# Mutating a minibinder against a Fonsecaea EthD domain protein

The target is an EthD domain-containing protein from Fonsecaea.

Target sequence: MAQQHAVKLILFFKRKPGISPVEFEDYYEKNHVPLIEQLFPSCIQRYTRNYIQQESAIEGRAGGSDEAFSDVMTEVWFETEADFADFQHRLADPAIQGPLFADEANFIDRSTIKFYVVREKSSQYKG

Starting binder sequence: GELERLQKAEEEFKAIYKALEDAIERAEKEGSKEGLRLAKELQPKENAAYFLVFTLFVEVYYARQREEAAQ

Predicted starting complex, target first:
Amino acid sequence: MAQQHAVKLILFFKRKPGISPVEFEDYYEKNHVPLIEQLFPSCIQRYTRNYIQQESAIEGRAGGSDEAFSDVMTEVWFETEADFADFQHRLADPAIQGPLFADEANFIDRSTIKFYVVREKSSQYKG
Amino acid sequence: GELERLQKAEEEFKAIYKALEDAIERAEKEGSKEGLRLAKELQPKENAAYFLVFTLFVEVYYARQREEAAQ
């Protein structure tokens, strides 16, 4: 294990109606990710986006029309409980929350967001 | 408890989200000045309801952690 963390969040959500998966990924990477780095400069240990490819989905019909589960799985790691508390504190600040929530409205269907705290377990394999 | 507060917050968020979407649709598709005014009024309430859901989610998580530690 190269790094340890106290808290890990996983988020799932679908894109805003009227934009394509390509537009969603492009916006997230070019606009939202830099904004997150600006608004949370020191409390996030690692931040990843996993864009769900419809052709590889195991859910069968989930990649179809109106029953898609999610367009992305986003992971956020916090090294310490204090870092996660700092994240929560900053999110409560209107100067942080305002720009963040406004930017989410540009590409996310917020009614679809699901949050999970997870216990990450990993196996180490010889490299 | 915390779970009941979270469930209620989720219901309130979804209701405000729906109301906000309807107001925006009226403003955009019908040119409604009432729709625009309502959307401006609802946006901060929708933001607050959304944030409350996250806050309560964290509280439920830590309540579960305390229960497991007490076993």

All structures and all effects of sequence changes described here were computed, not measured.

Mutant 1. Y50->R + F54->H + Y61->R sharply reduced predicted binding relative to the starting binder, which remained the reference. All three positions lie on the binder's second helix. Y50 had rested against target F101, E104, R110, I113 and F115, hydrogen bonding to E104. F54 had met target F87, L91 and F115, and Y61 had covered target V117. The mutant could not be placed reliably, perhaps because charged and polar groups suit this largely hydrophobic surface poorly.

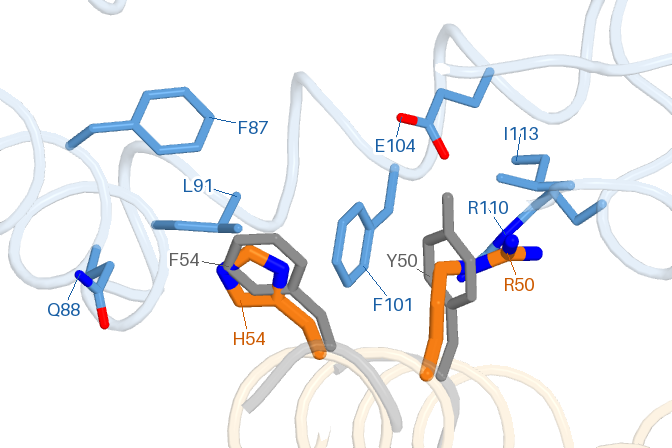
Y50->R and F54->H laid onto the reference pose near target F87, L91, F101 and R110, with old side chains in gray, new ones in orange and target residues in blue. These views use one predicted model apiece and draw its polar contacts as dashes; some don't hold up in repeat predictions, and the text doesn't count them.

Mutant 2. F51->W + F57->H was predicted to weaken binding. The tryptophan kept the old ring's contacts with target L91, A92 and F101 but lost Q97. Binder F57 had spanned F115, Y116 and V117 on a target strand, whereas the smaller, more polar histidine reached only F115. Binder F54 and V58 also lost touch with target F87 and Q88, respectively, suggesting a looser fit along the helix.

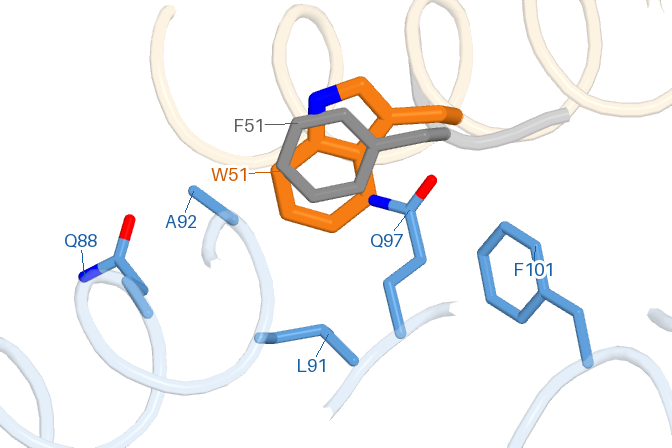
F51->W beside target L91, A92, Q97 and F101.

Mutant 3. With Y17->K + Y62->L, the predicted effect was strongly negative. Y17, on the binder's first helix, had hydrogen bonded to target D109 and leaned on S111, while Y62, on the second, had met target F84. No dependable complex emerged, so it is unclear which ring was missed more.

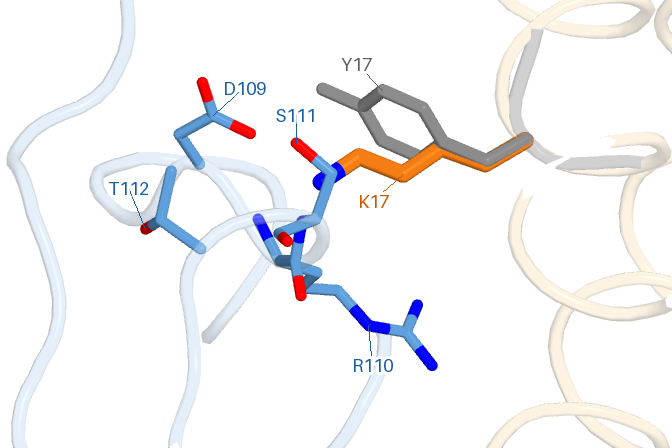
Y17->K laid onto the reference pose near target D109, R110 and S111.

Mutant 4. Y17->H + E21->Y improved predicted binding, and this mutant became the reference. The histidine stayed against target S111 but gave up the hydrogen bond to D109. Binder E21 had made no lasting contact, and the tyrosine replacing it just grazed target A105. Removing a negative charge near the target's acidic E104 and D109 may have helped, but the contacts alone do not explain the gain.

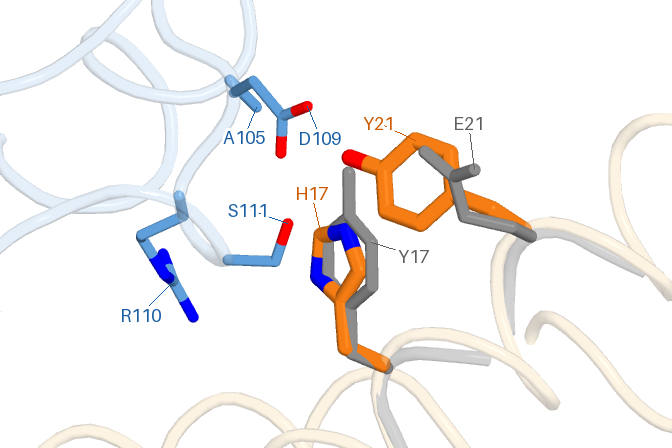
Y17->H and E21->Y near target A105, D109, R110 and S111.

Mutant 5. F13->M + Y21->P + F51->A ranked far worse than the new reference. Binder F13 had lain against target R110 and S111, Y21 had brushed A105, and F51 had covered L91, A92 and F101. The prediction gave no trustworthy binding mode. Alanine cannot fill the space of a phenyl ring, and proline tends to disrupt helices, so both packing and folding may have suffered.

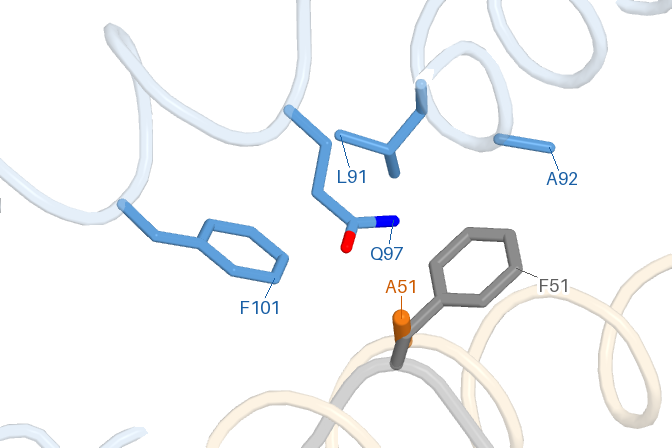
F51->A with target L91, A92, Q97 and F101.

Mutant 6. L6->Y + K33->E + Q65->K was predicted to boost binding, and all three mutations joined H17 and Y21 in the reference. Binder positions 6 and 33 made no persistent target contact before or after. Q65 had made none either, but the lysine formed a salt bridge with target E81. That charge pair is the most visible explanation, although it was not tested separately.

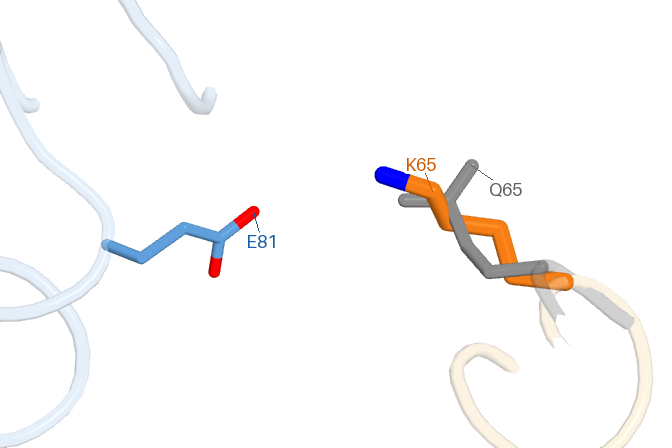
Q65->K beside target E81.

Mutant 7. Predicted binding fell steeply with Y50->V + Y61->H. The short valine still touched target F101 and R110 but no longer reached I113 or F115. The histidine, like the tyrosine before it, sat against target V117. The visible loss was therefore at binder position 50, where a long aromatic side chain seems needed to connect these parts of the target.

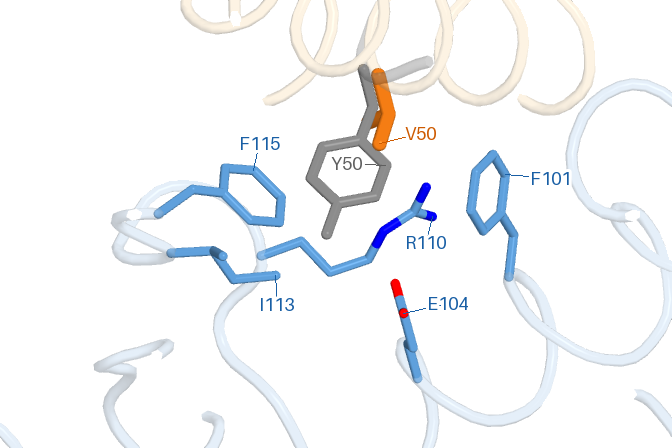
Y50->V among target F101, R110, I113 and F115.

Mutant 8. H17->Q + V58->L was predicted to diminish binding greatly. The glutamine kept contact with target S111 and added hydrogen bonds to its side chain and backbone, while the leucine met target F84 and Q88 as the valine had. However, binder F54 lost target F87, and binder Y62 lost the hydrogen bond and packing it made with target E81 in the reference. The larger leucine may have nudged the helix out of place.

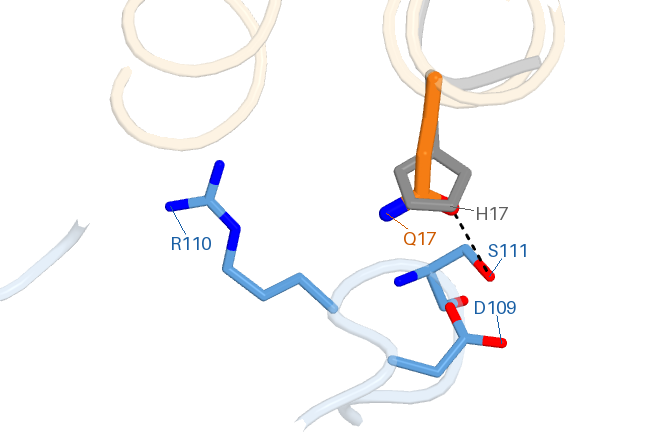
H17->Q near target D109, R110 and S111.

Mutant 9. For F57->E + Y61->W, predicted binding was much reduced. The glutamate touched target F115 but lost Y116 and V117, putting a charge where a ring had covered the strand. The tryptophan kept target V117 and added V7. Elsewhere, target Q88 traded binder V58 for F54, and binder Y62 packed less against target E81. The tryptophan's extra reach evidently did not offset the rest.

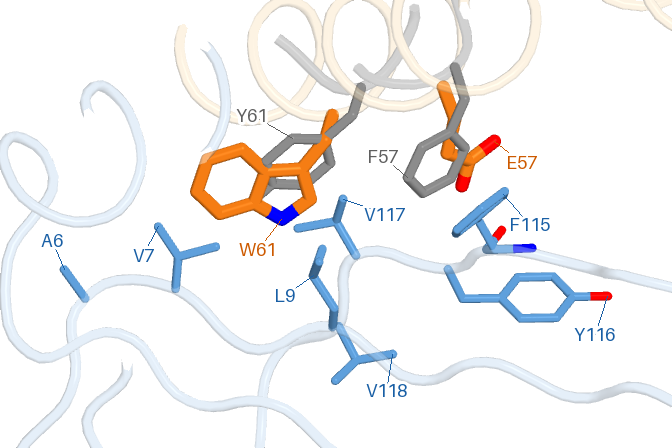
F57->E and Y61->W with target V7, F115, Y116 and V117.

Mutant 10. H17->D + N47->I + V58->Q had a large negative predicted effect. The aspartate lost target S111 and sat close to D109, a like charge. The isoleucine kept target F101 and gained Q97, but could not make the asparagine's hydrogen bond to R110. The glutamine retained target F84 and Q88 and added a hydrogen bond to Q88. Repulsion and the lost bond to R110 are both plausible costs.

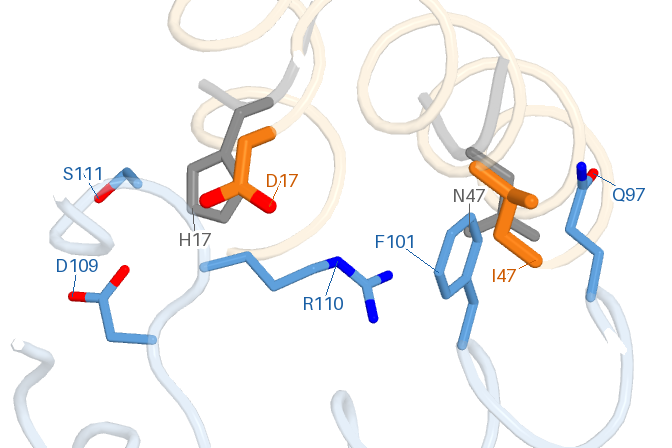
N47->I and H17->D near target Q97, F101, D109 and R110.

Mutant 11. K14->E + H17->N + F51->P ranked much worse. Binder K14 had touched target S111 while lying near the like-charged target K114, but the glutamate made no regular contact. The asparagine stayed on target S111 and hydrogen bonded to it. The proline kept target F101 and picked up Q97 but lost L91 and A92, and binder N47 lost F101. A proline within the main binding helix is a likely liability.

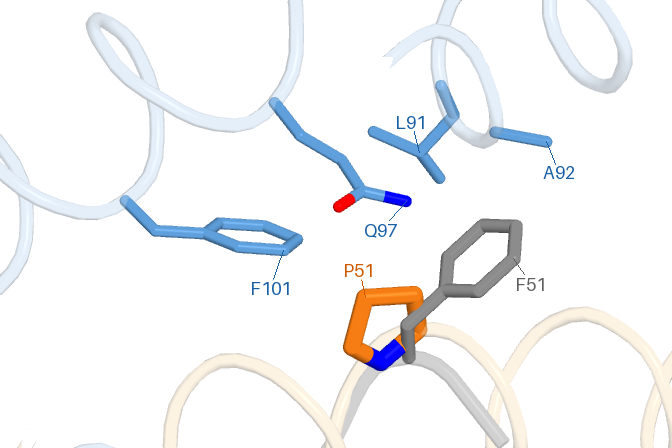
F51->P with target L91, A92, Q97 and F101.

Mutant 12. N47->D + F51->V was predicted to weaken binding. The aspartate kept target F101 and turned the hydrogen bond with R110 into a salt bridge. The valine reached only target F101, leaving L91 and A92. Binder F54 gained target L9 and F84, while binder Y62 lost its hydrogen bond to target E81. The new charge pair apparently could not make up for the lost contacts.

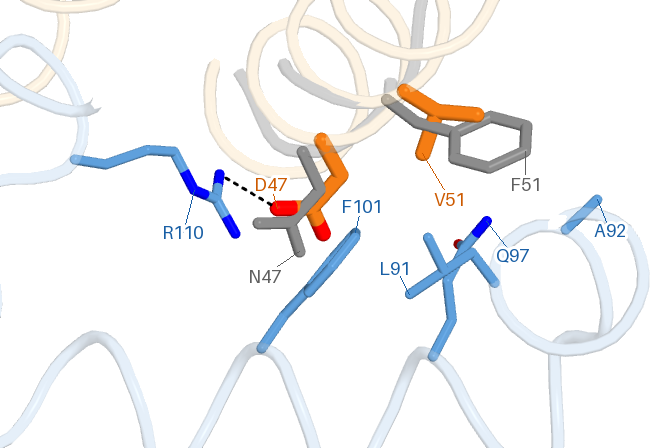
F51->V and N47->D with target L91, A92, F101 and R110.

Mutant 13. K14->G + Y61->N + K65->T cut predicted binding substantially. The glycine lost target S111, and the asparagine still touched target V117, though with a smaller, more polar side chain. The threonine also met V117 but gave up the salt bridge to target E81. Binder F54 lost target F87. A new salt bridge from binder E68 to target R119 and a hydrogen bond from binder Y50 to target E104 did not compensate.

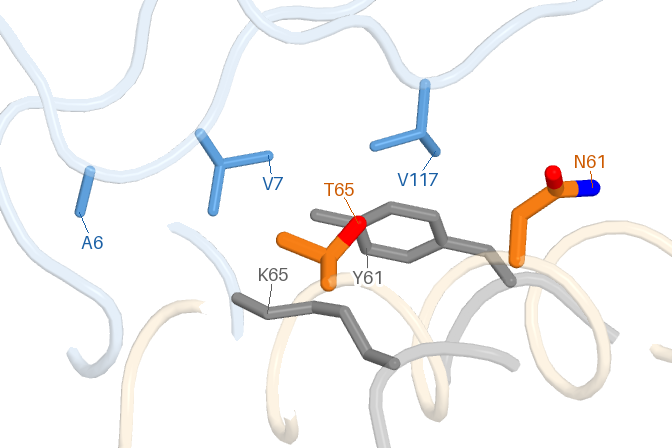
K65->T and Y61->N near target A6, V7 and V117, with the old binder laid onto the new pose.

Mutant 14. The predicted effect of N47->H + F57->Y + V58->E was heavily negative. The histidine kept target F101 but lost the hydrogen bond to R110. The tyrosine kept target F115 and hydrogen bonded to the V117 backbone, but lost Y116. The glutamate bonded to target Q88 and left F84. Binder H17 and Y50 gained hydrogen bonds too, while F54 lost target F87 and Y62 lost target E81. These polar contacts seem a poor trade for close packing.

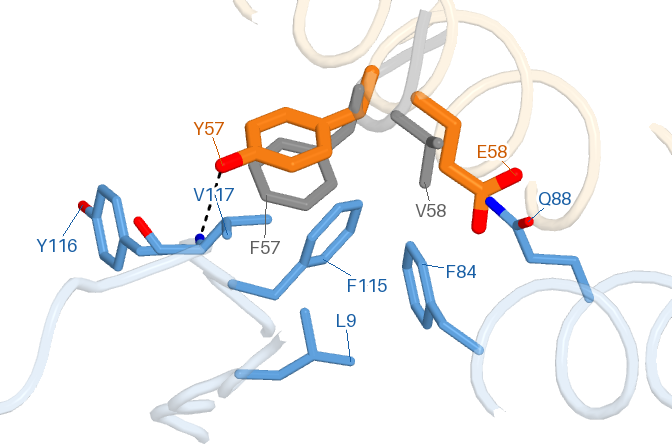
F57->Y and V58->E with target F84, Q88, F115, Y116 and V117.

Mutant 15. F57->D + V58->H greatly diminished predicted binding. Binder F57 had covered target F115 through V117, and V58 had nestled against target F84 and Q88. The mutant's position on the target was left uncertain, as might be expected when two adjacent hydrophobic interface residues turn polar.

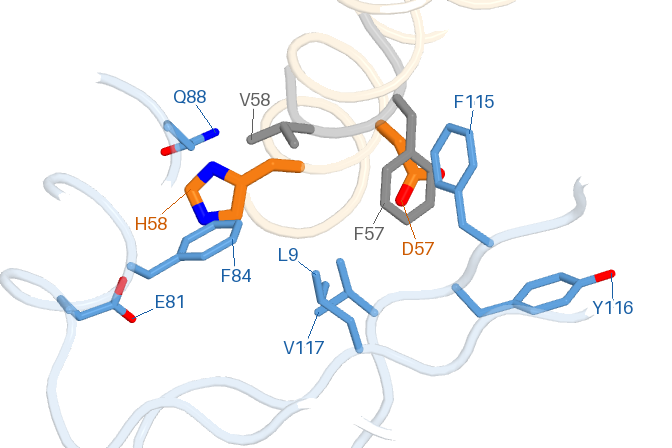
F57->D and V58->H with target F84, Q88, F115, Y116 and V117.

Mutant 16. K14->R + F57->L + Y62->D ranked well below the reference, a large drop. The arginine did not keep the lysine's contact with target S111. The leucine reached only target F115, suggesting that hydrophobicity alone does not replace the ring. Binder Y62 had met target E81 and F84, but the short aspartate, which shares the charge of E81, engaged neither.

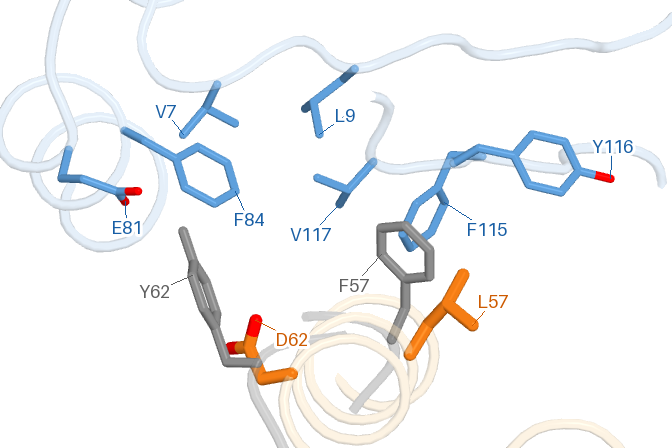
F57->L and Y62->D with target E81, F84, F115, Y116 and V117.

Mutant 17. Y50->Q + F51->S + Y62->T was predicted to weaken binding severely. The glutamine hydrogen bonded to target E104 and R110 but lost I113 and F115. The serine bonded to target Q97 and the L91 backbone, giving up packing against L91 and A92. Both still touched target F101, whereas the threonine lost E81 and F84. Binder F13 and H17 also left target S111, and N47 lost its bond to target R110. Small polar groups appear unable to stand in for these rings.

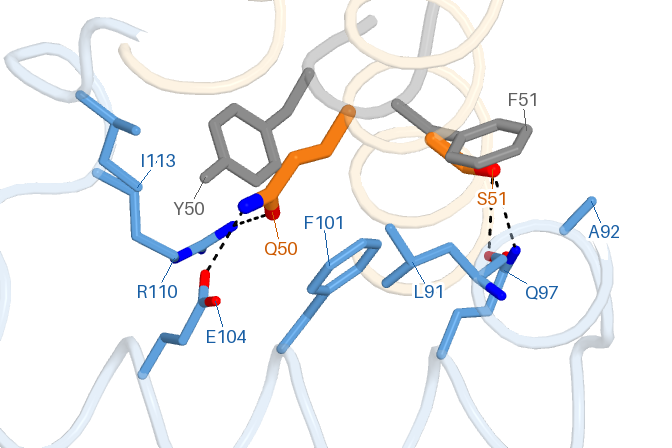
Y50->Q and F51->S with target L91, Q97, F101, E104 and R110.

Mutant 18. With K14->N + V58->A + Y62->L, predicted binding was markedly reduced. The asparagine lost target S111, while the alanine still met F84 and Q88 with less bulk. The leucine only skimmed those two residues and lost target E81. Binder Y61 gained target F84, but the smaller side chains probably left this patch underfilled.

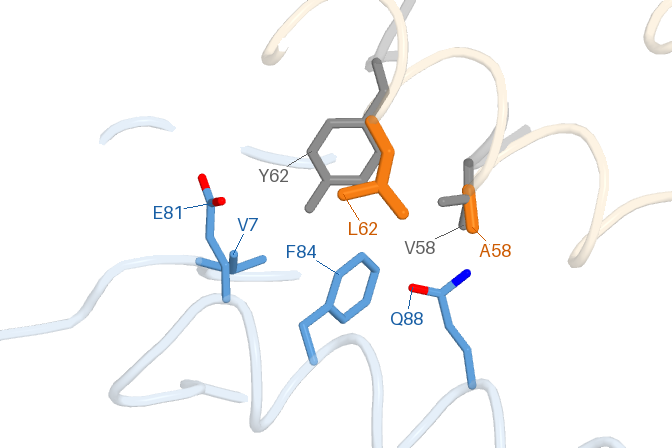
Y62->L and V58->A near target E81, F84 and Q88.

Mutant 19. F13->W + Y50->L + F57->M had a strongly negative predicted effect. The tryptophan kept target S111 but lost R110, the leucine retained only F115, and the methionine kept F115 and V117 but not Y116. Binder N47, F51 and V58 also lost contacts, while H17, V53 and F54 gained some. Every replacement was hydrophobic, which suggests that shape matters here as well as chemistry.

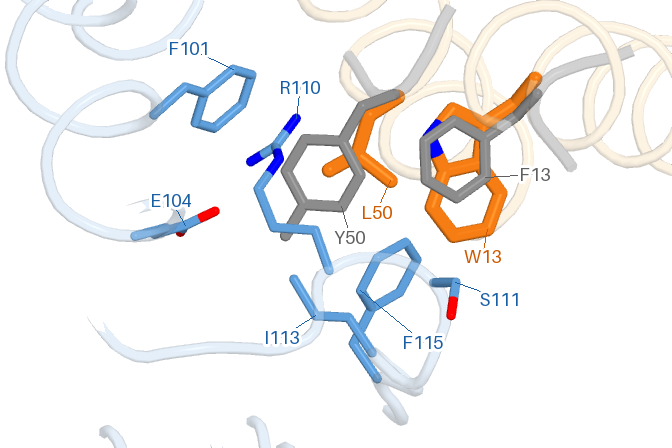
Y50->L and F13->W with target F101, R110, S111, I113 and F115.

The best design overall was mutant 6, carrying L6->Y + Y17->H + E21->Y + K33->E + Q65->K. It ranked far better than the starting binder and had a confidently predicted interface.

Final binder sequence: GELERYQKAEEEFKAIHKALYDAIERAEKEGSEEGLRLAKELQPKENAAYFLVFTLFVEVYYARKREEAAQ

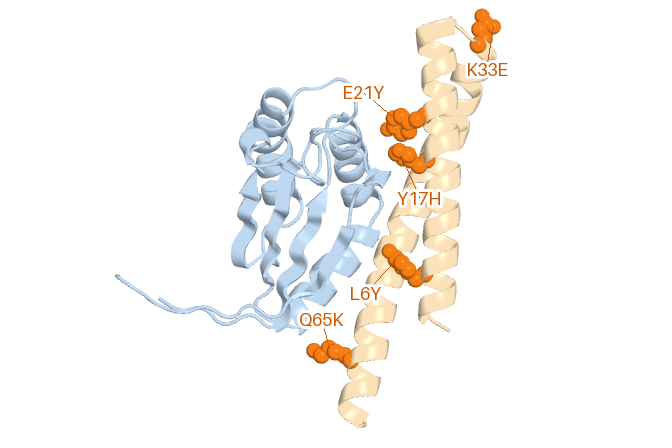
The final complex, with the target in pale blue, the binder in pale orange and the side chains that differ from the start as orange spheres.

Against this target, the predictions favor a binder helix with a closely fitted aromatic face. Binder Y50 spans target F101, R110, I113 and F115, and F51 covers L91, A92 and F101. F54 meets target F87, L91 and F115, while F57 lies along F115 through V117. The compact V58 fits against target F84 and Q88, Y61 covers V117, and Y62 joins F84 to E81.

Around that core, the predictions favor complementary polar groups, with binder E46 and N47 at target R110 and binder K65 at target E81. On the first helix, F13, K14 and H17 gather around target S111. Both gains came from changing the rim or more distant positions while leaving the core alone.

The predictions argue against shrinking or charging the core rings, putting proline in the helices, placing acids near target D109 or E81, and trading packing for hydrogen bonds. Even mutants with larger rings fared worse. Since every mutant combined several mutations, these preferences are inferred from patterns, and no single position was tested alone.